Interviewer: A histidine sits on a strand of our target, the PhnB protein, with methionines close by. The binder is a nanobody, and numbering runs sequentially along each chain.

The target is: MKRIDAYLFFENECREAMTFYQQCLGGDLSLMPMGESAVADQMPADKKDLIMHSSLINGGVILHGADNCMGNTLVKGKTMALSLNCSSDEELHDIYNKLSAGGTATHTPRVEFWGDTFGMLTDKFGVDWMLSYRPQE

The starting nanobody is: QVQLVESGGGLVQAGGSLRLSCAASRSIISLFTTGWYRQAPGKQRELVADIDIVDDTDYADSVKGRFTIARDNAKNTAYLQMNSLKPEDTAVYYCNARLSSLFRIDLWGQGTQVTVSS

Predicted starting complex, target first:
């Protein structure tokens, strides 16, 4: 057993979403469109720009994404969120402001009773985030 | 179309070294688990080493401490450094790249011969 990774599915927004996450989080983004993959000859021309697989990697941040090409309707529930542990108060506020752009600030960052700075948001692609920073004592 | 091209094989004396390269097309090395397999005559193809997208590596017990796998995403290339070579290392070495996502993709190079003489 090595790790759990986050894998996001989009109807057709994967390139835009993963590029946005790179702008918010930094790191190395790699994208494999359907038309540049081993399945290219099997894809209609209007689907060759969809993303078959992608990864954004920044240290402990490992985020994958793909466009939904399997005909299933994507259904977003409320039982999942991505939890980002920030290394500073400044990093938390910077990333929070970037991720929440065009989305909803469901819990504006503030110091909570347990001592952490904590915030929640839904981003413009509908992904739920929790951001947390625990000050060093 | 060939997406994985191996190079660096050849004939070497026991105790010597070789470095294999696997050149890949765009995005393969940064998105796939890349590895090396080998097949000696009359034997099954076996894993030698692999490396994933976060540089986590696995090695066959027979090559641990002698072989090192690495990747360079900027050059779209994976490498296998083979030191302290033994006649038992003689085989055709294949580059492999694997992805298990919504699509399962398993790509193979054409292979490069490594021969270790006594």
């Amino acid at each position: 057993m090595k790790r759990i990774d986050a894998y996001l599915f989009f109807e057709n927004e994967c390139r835009e979403a993963m590029t946005f996450y790179q702008q918010c989080l930094g790191g190395d983004l790699s994208l494999m469109p359907m038309g540049e993959s081993a399945v290219a000859d099997q894809m209609p021309a209007d689907k060759k720009d969809l993303i078959m697989h992608s990864s954004l990697i920044n240290g402990g941040v490992i985020l994958h994404g793909a466009d939904n090409c399997m005909g299933n309707t994507l259904v977003k529930g409320k039982t999942m969120a991505l939890s980002l542990n920030c290394s500073s108060d400044e990093e938390l506020h910077d990333i929070y402001n970037k991720l929440s752009a065009g989305g909803t600030a469901t819990h504006t960052p503030r110091v909570e009773f347990w001592g952490d700075t904590f915030g929640m948001l839904t981003d413009k692609f509908g992904v739920d985030w929790m951001l947390s920073y625990r000050p060093q004592e | 179309q060939v997406q994985l091209v191996e190079s660096g094989g050849g004939l070497v004396q026991a105790g010597g070294s070789l470095r294999l390269s696997c050149a890949a097309s765009r995005s393969i090395i940064s998105l796939f688990t890349t590895g090396w397999y080998r097949q000696a005559p009359g034997k099954q193809r076996e894993l030698v080493a692999d490396i994933d997208i976060v540089d986590d590596t696995d090695y066959a017990d027979s090559v641990k401490g002698r072989f090192t796998i690495a990747r360079d995403n900027a050059k779209n290339t994976a490498y296998l450094q083979m030191n302290s070579l033994k006649p038992e290392d003689t085989a055709v070495y294949y580059c492999n790249a694997r992805l298990s996502s919504l699509f399962r993709i398993d790509l193979w190079g054409q292979g490069t011969q490594v021969t270790v003489s006594s």

Designer: The structures and binding effects here are computed, not measured, and may be mistaken. Each variant is compared with the baseline, the best design so far.

Interviewer: Can I order S27L, in CDR1, without worrying about losing binding?

Designer: No, binding likely drops. Neither serine nor leucine holds a steady target contact here, and the binder's Ser101 even gains one with the target's His53. The contacts don't explain the loss.

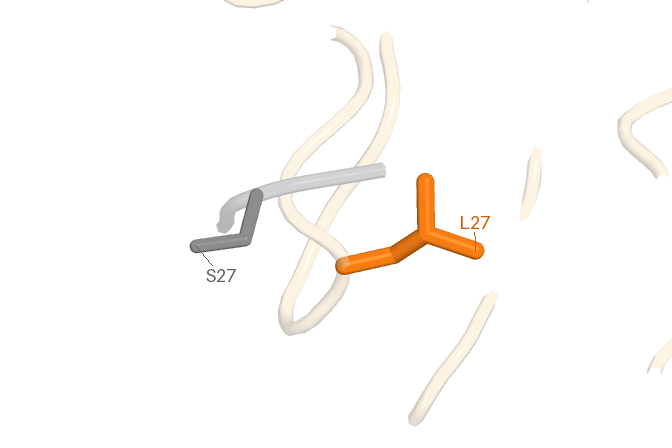
S27L has no target residue close enough to draw; close-ups show old side chains gray, new ones orange and target residues blue. In every panel, a dashed line is a polar contact in that particular model; the description keeps to bonds found in a majority of the models.

Interviewer: Is L31A, also in CDR1, a gain-of-affinity change?

Designer: No, it reduces predicted affinity. The binder's Leu31 lies against the target's Ser30, Met32, His53, Ser54 and Ser55. Alanine only grazes part of that patch, probably too short to fill it. The hydrogen bond between the two chains' Ser30 residues also disappears, as does the binder's Val54 contact with the target's Ile57.

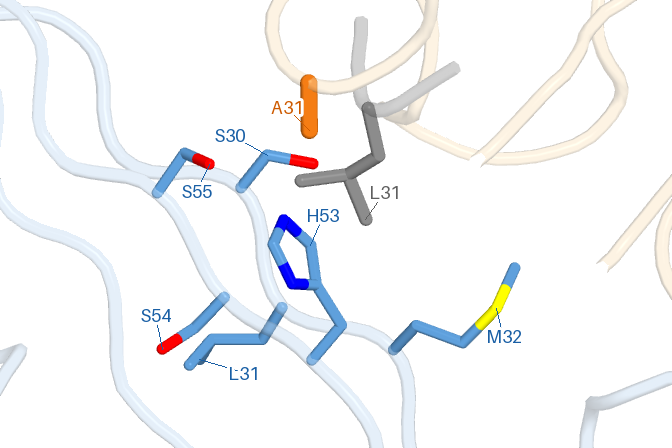
L31A beside the target's Ser30, Met32, His53 and Ser55.

Interviewer: Is L31V an upgrade over the baseline?

Designer: No, it's a large predicted downgrade. The complex has no reliable model, so there are no new contacts to read. Valine is shorter than leucine and branches next to the backbone, which may fit this patch poorly.

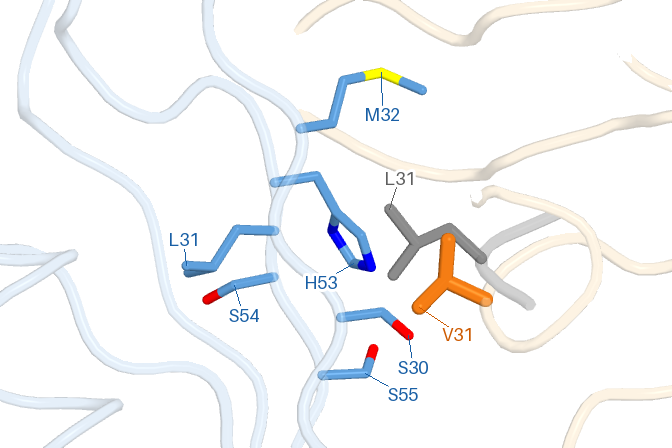
L31V with the target's Ser30, Met32 and His53.

Interviewer: Does D56Q, in CDR2, make a better or a worse binder?

Designer: Neither; predicted binding stays comparable. Aspartate forms a salt bridge with the target's Lys2, while glutamine simply rests against it. That charge pair seems dispensable, and we keep the baseline.

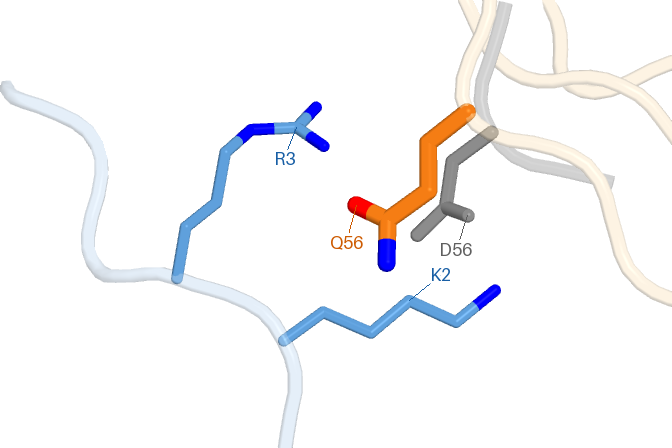
D56Q near the target's Lys2 and Arg3.

Interviewer: I only have budget for improvements. Does I105E, in CDR3, qualify?

Designer: It doesn't; predicted binding goes down. Isoleucine sits against the target's Ala38 and Met52. Glutamate keeps both, adds Ser37 and hydrogen-bonds to the Ala38 backbone. Placing a charge against nonpolar side chains probably costs more than that bond repays.

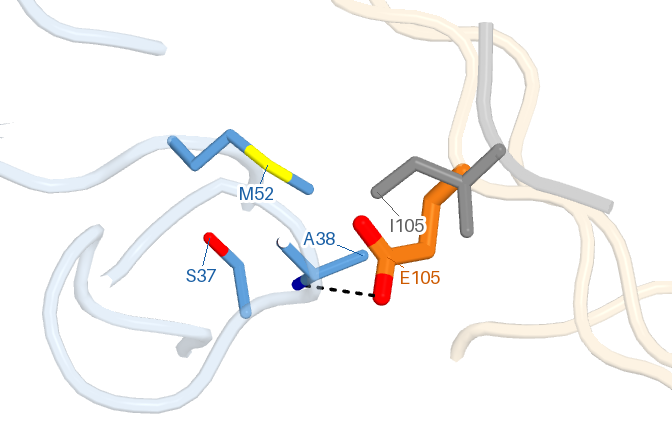
I105E beside the target's Ser37, Ala38 and Met52.

Interviewer: Can I safely order L31I?

Designer: No, expect weaker binding. Isoleucine keeps the target's Met32 and His53 but loses the serines that leucine reaches, though the binder's Ile28 settles against Met32. The two side chains are isomers, so shape seems to matter beyond size.

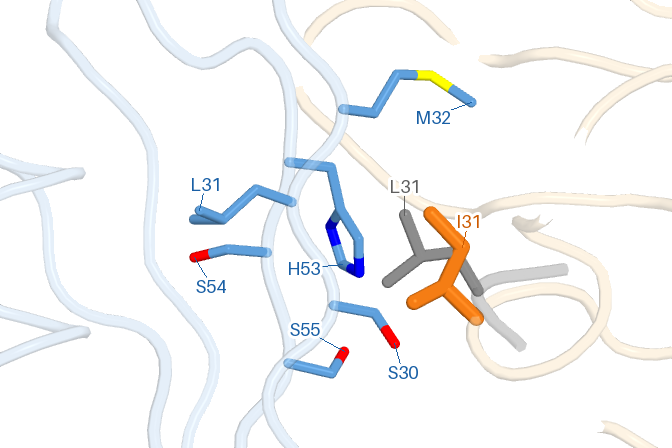
L31I with the target's Met32, His53 and neighboring serines.

Interviewer: Does I53L, in CDR2, gain affinity?

Designer: No, predicted affinity falls sharply. The binder's Ile53 leans on the target's Ile57, and with leucine no dependable pose emerges. Moving the branch point may disturb that fit or the loop itself.

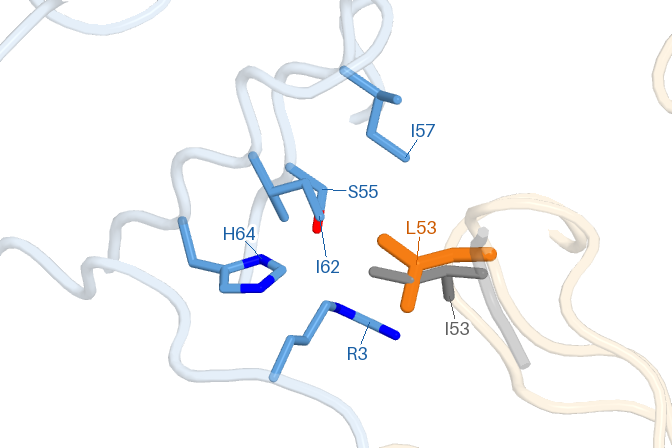
I53L near the target's Ile57 and Ile62.

Interviewer: Is L99F, in CDR3, an upgrade?

Designer: No, it's a modelled downgrade. Leucine touches the target's His53. Phenylalanine keeps that and adds Met32, which the binder's Ile28 also engages, but the binder's Ile105 loses the target's Ala38. The larger ring may nudge CDR3 out of place.

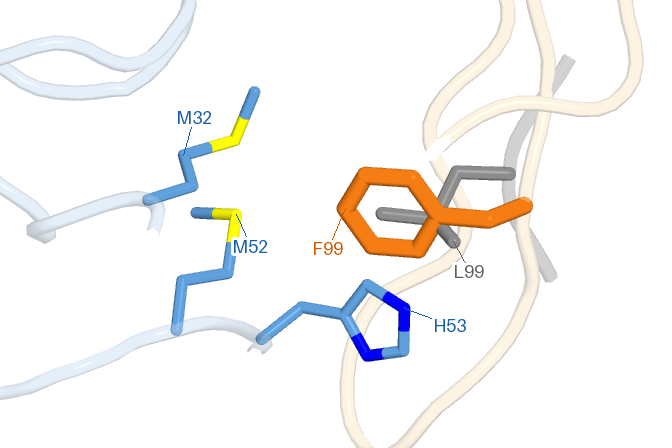
L99F beside the target's Met32, Met52 and His53.

Interviewer: Better or worse with D52Y, in CDR2?

Designer: A far worse binder, by prediction. The binder's Asp52 forms a salt bridge with the target's Arg3. Tyrosine removes the charge and adds bulk, and the binder's placement becomes uncertain.

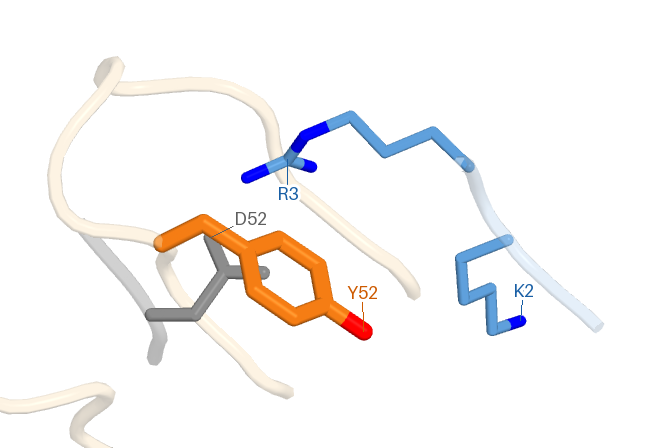
D52Y near the target's Lys2 and Arg3.

Interviewer: Does D52F earn a place in my budget?

Designer: It doesn't; expected binding goes far down, again without a trustworthy pose. Phenylalanine can't form the salt bridge to the target's Arg3 either, and it lacks tyrosine's hydroxyl, so that group is unlikely to be the problem.

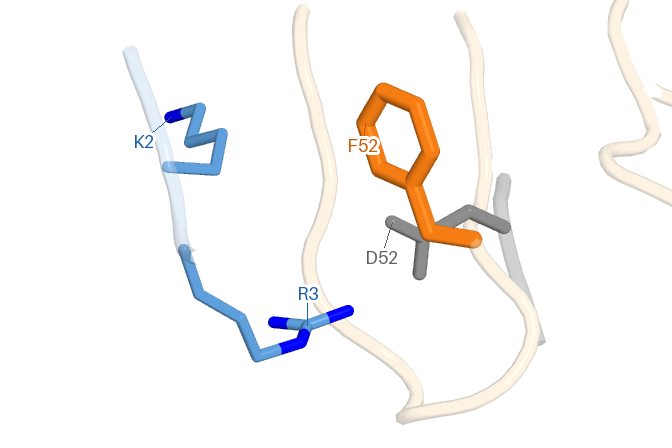
D52F with the target's Lys2 and Arg3.

Interviewer: Can I order L31R without risking binding?

Designer: No, binding likely weakens. Arginine keeps the target's Met32 and hydrogen-bonds to its Ser30 and Leu31 backbone, but gives up His53, Ser54 and Ser55. The binder's Ser30 also loses its hydrogen bond. The new polar contacts apparently can't replace leucine's close fit.

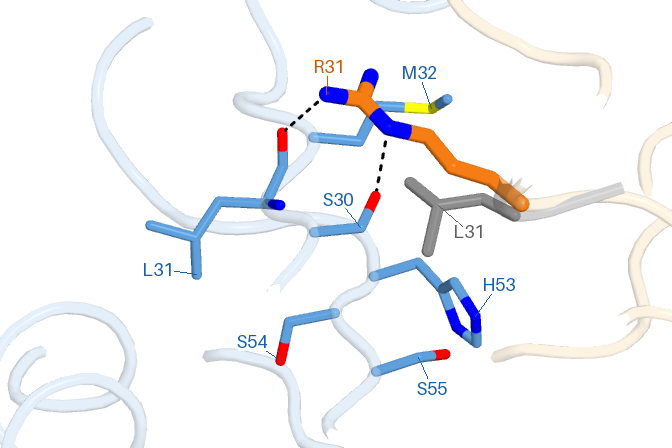
L31R beside the target's Ser30, Leu31 and Met32.

Interviewer: Is F103G, in CDR3, a gain in affinity?

Designer: No, it greatly reduces computed affinity. Phenylalanine nestles among the target's Met34, Val39, Met52 and Cys69, whereas glycine holds nothing steadily. The binder's Leu102 and Ile105 also lose the target's Met70 and Ala38, respectively, suggesting the ring anchors the loop.

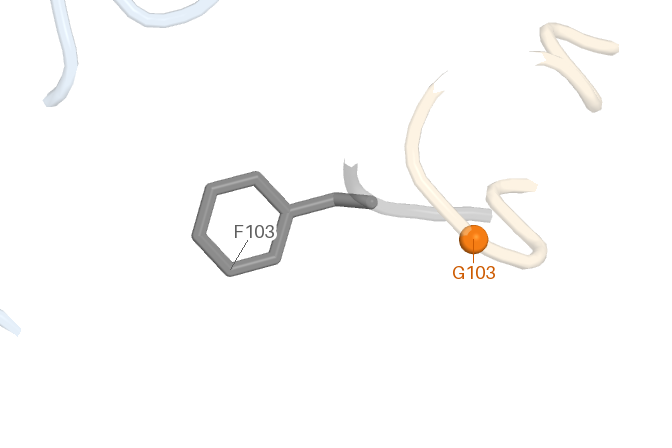
F103G, with the old binder laid onto the new pose and no target residue close enough to draw.

Interviewer: Is L102R, next door, an upgrade?

Designer: No, it's a sideways move in the predictions. Leucine rests on the target's Met70. Arginine instead reaches the target's Phe9 and hydrogen-bonds to its Asp67 backbone. The trade looks roughly even, so the baseline stays.

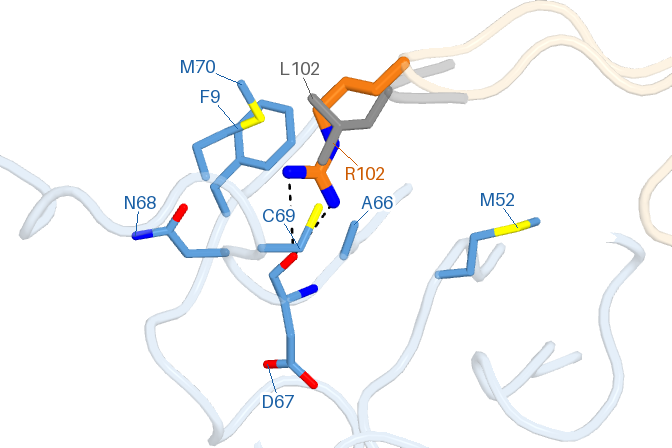
L102R among the target's Phe9, Asp67 and Met70.

Interviewer: Does L31F leave the binder better or worse?

Designer: Worse, as modelled. Phenylalanine keeps the target's Ser30, Met32 and His53 but misses Ser54 and Ser55, and the binder's Val54 loses the target's Arg3. The flat ring probably can't settle in as leucine does.

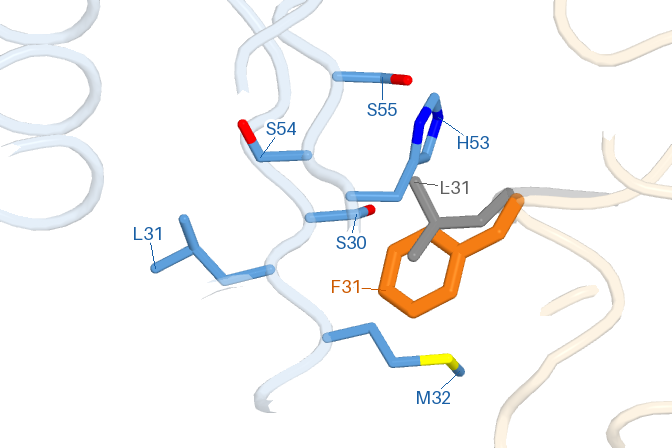
L31F with the target's Ser30, Met32 and His53.

Interviewer: Does D52E qualify for the budget?

Designer: It doesn't; predicted binding declines, though less than with the aromatics. Glutamate keeps the salt bridge to the target's Arg3 and adds one to Lys2, so the contacts don't explain the drop. Perhaps the acid helps, but works best on aspartate's shorter, less flexible side chain.

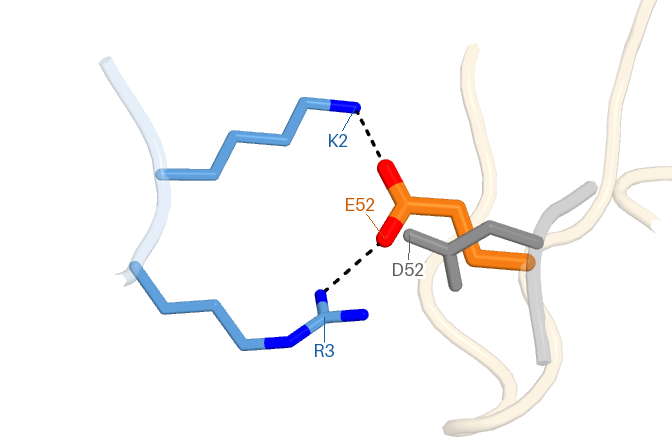
D52E beside the target's Lys2 and Arg3.

Interviewer: Can I order L102Q without losing binding?

Designer: Yes, binding should improve. Glutamine trades leucine's contact with the target's Met70 for Phe9 and hydrogen bonds to the Asp67 and Cys69 backbone. The binder's Leu99 also picks up the target's Met52. An amide can both donate and accept hydrogen bonds, which may suit this backbone better than arginine's charged tip. This becomes the baseline.

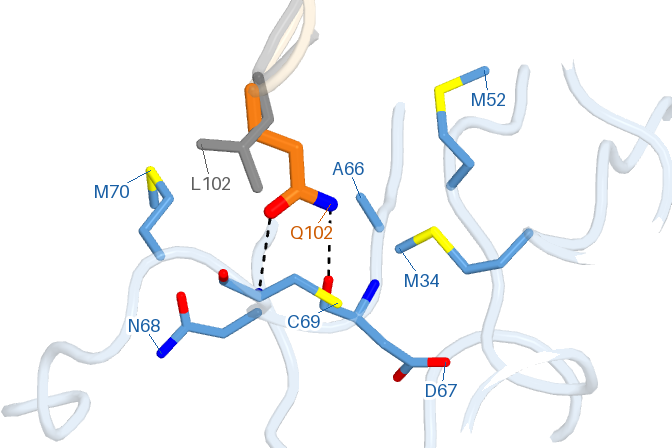
L102Q among the target's Asp67, Cys69 and Met70.

Interviewer: On that baseline, does I28V, in CDR1, gain affinity?

Designer: Yes, predicted affinity improves, and the change is kept. Both side chains only brush the target's Met32, but the binder's Ser27 now hydrogen-bonds to the target's Leu31 backbone. The benefit may be indirect, with the smaller residue letting the loop settle.

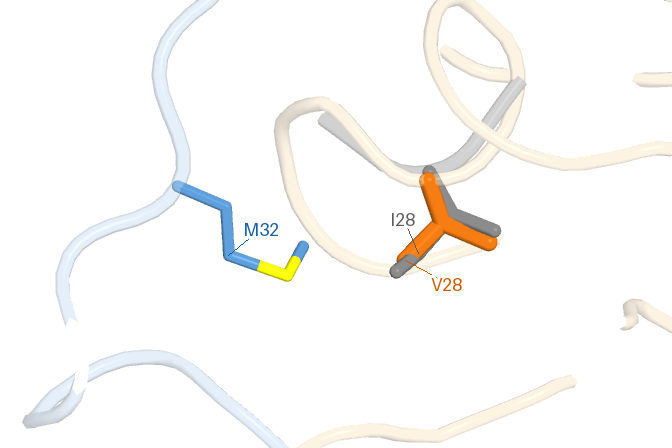
I28V near the target's Met32.

Interviewer: Which design comes out best?

Designer: I28V+L102Q, predicted to bind far better than the start, with a confidently modelled interface.

Its sequence is: QVQLVESGGGLVQAGGSLRLSCAASRSVISLFTTGWYRQAPGKQRELVADIDIVDDTDYADSVKGRFTIARDNAKNTAYLQMNSLKPEDTAVYYCNARLSSQFRIDLWGQGTQVTVSS

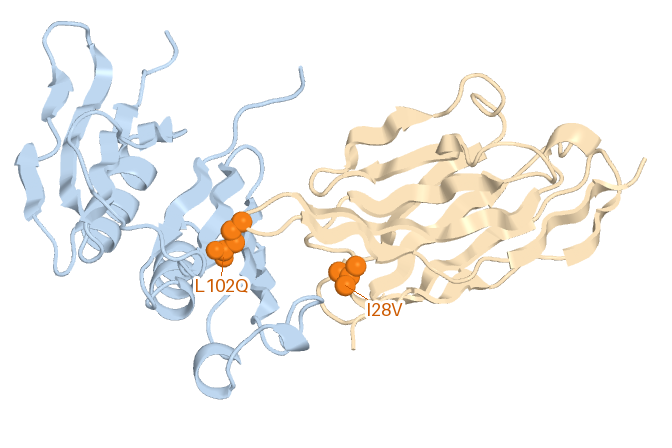
The final complex, with the target pale blue, the binder pale orange and the changed side chains as orange spheres.

Interviewer: What does this target want from a binder?

Designer: The predictions favor closely fitted nonpolar side chains. Keep the binder's Leu31 against the target's Met32, His53 and nearby serines, and its Ile53 against the target's Ile57. Keep the binder's Phe103 in the methionine-rich patch around the target's Met34 and Met52, supported by the binder's Leu99 and Ile105.

Among polar contacts, they favor the binder's Asp52 facing the target's Arg3, and its Gln102 bonding to the target's backbone around Asp67 and Cys69. Valine at binder position 28 appears to help Ser27 reach the target, while the charge at 56 looks optional.

On the binder, avoid reshaping 31 or 53, stripping the ring from 103, placing rings at 52 or 99, or putting an acid at 105. Extra contacts alone don't guarantee stronger predicted binding.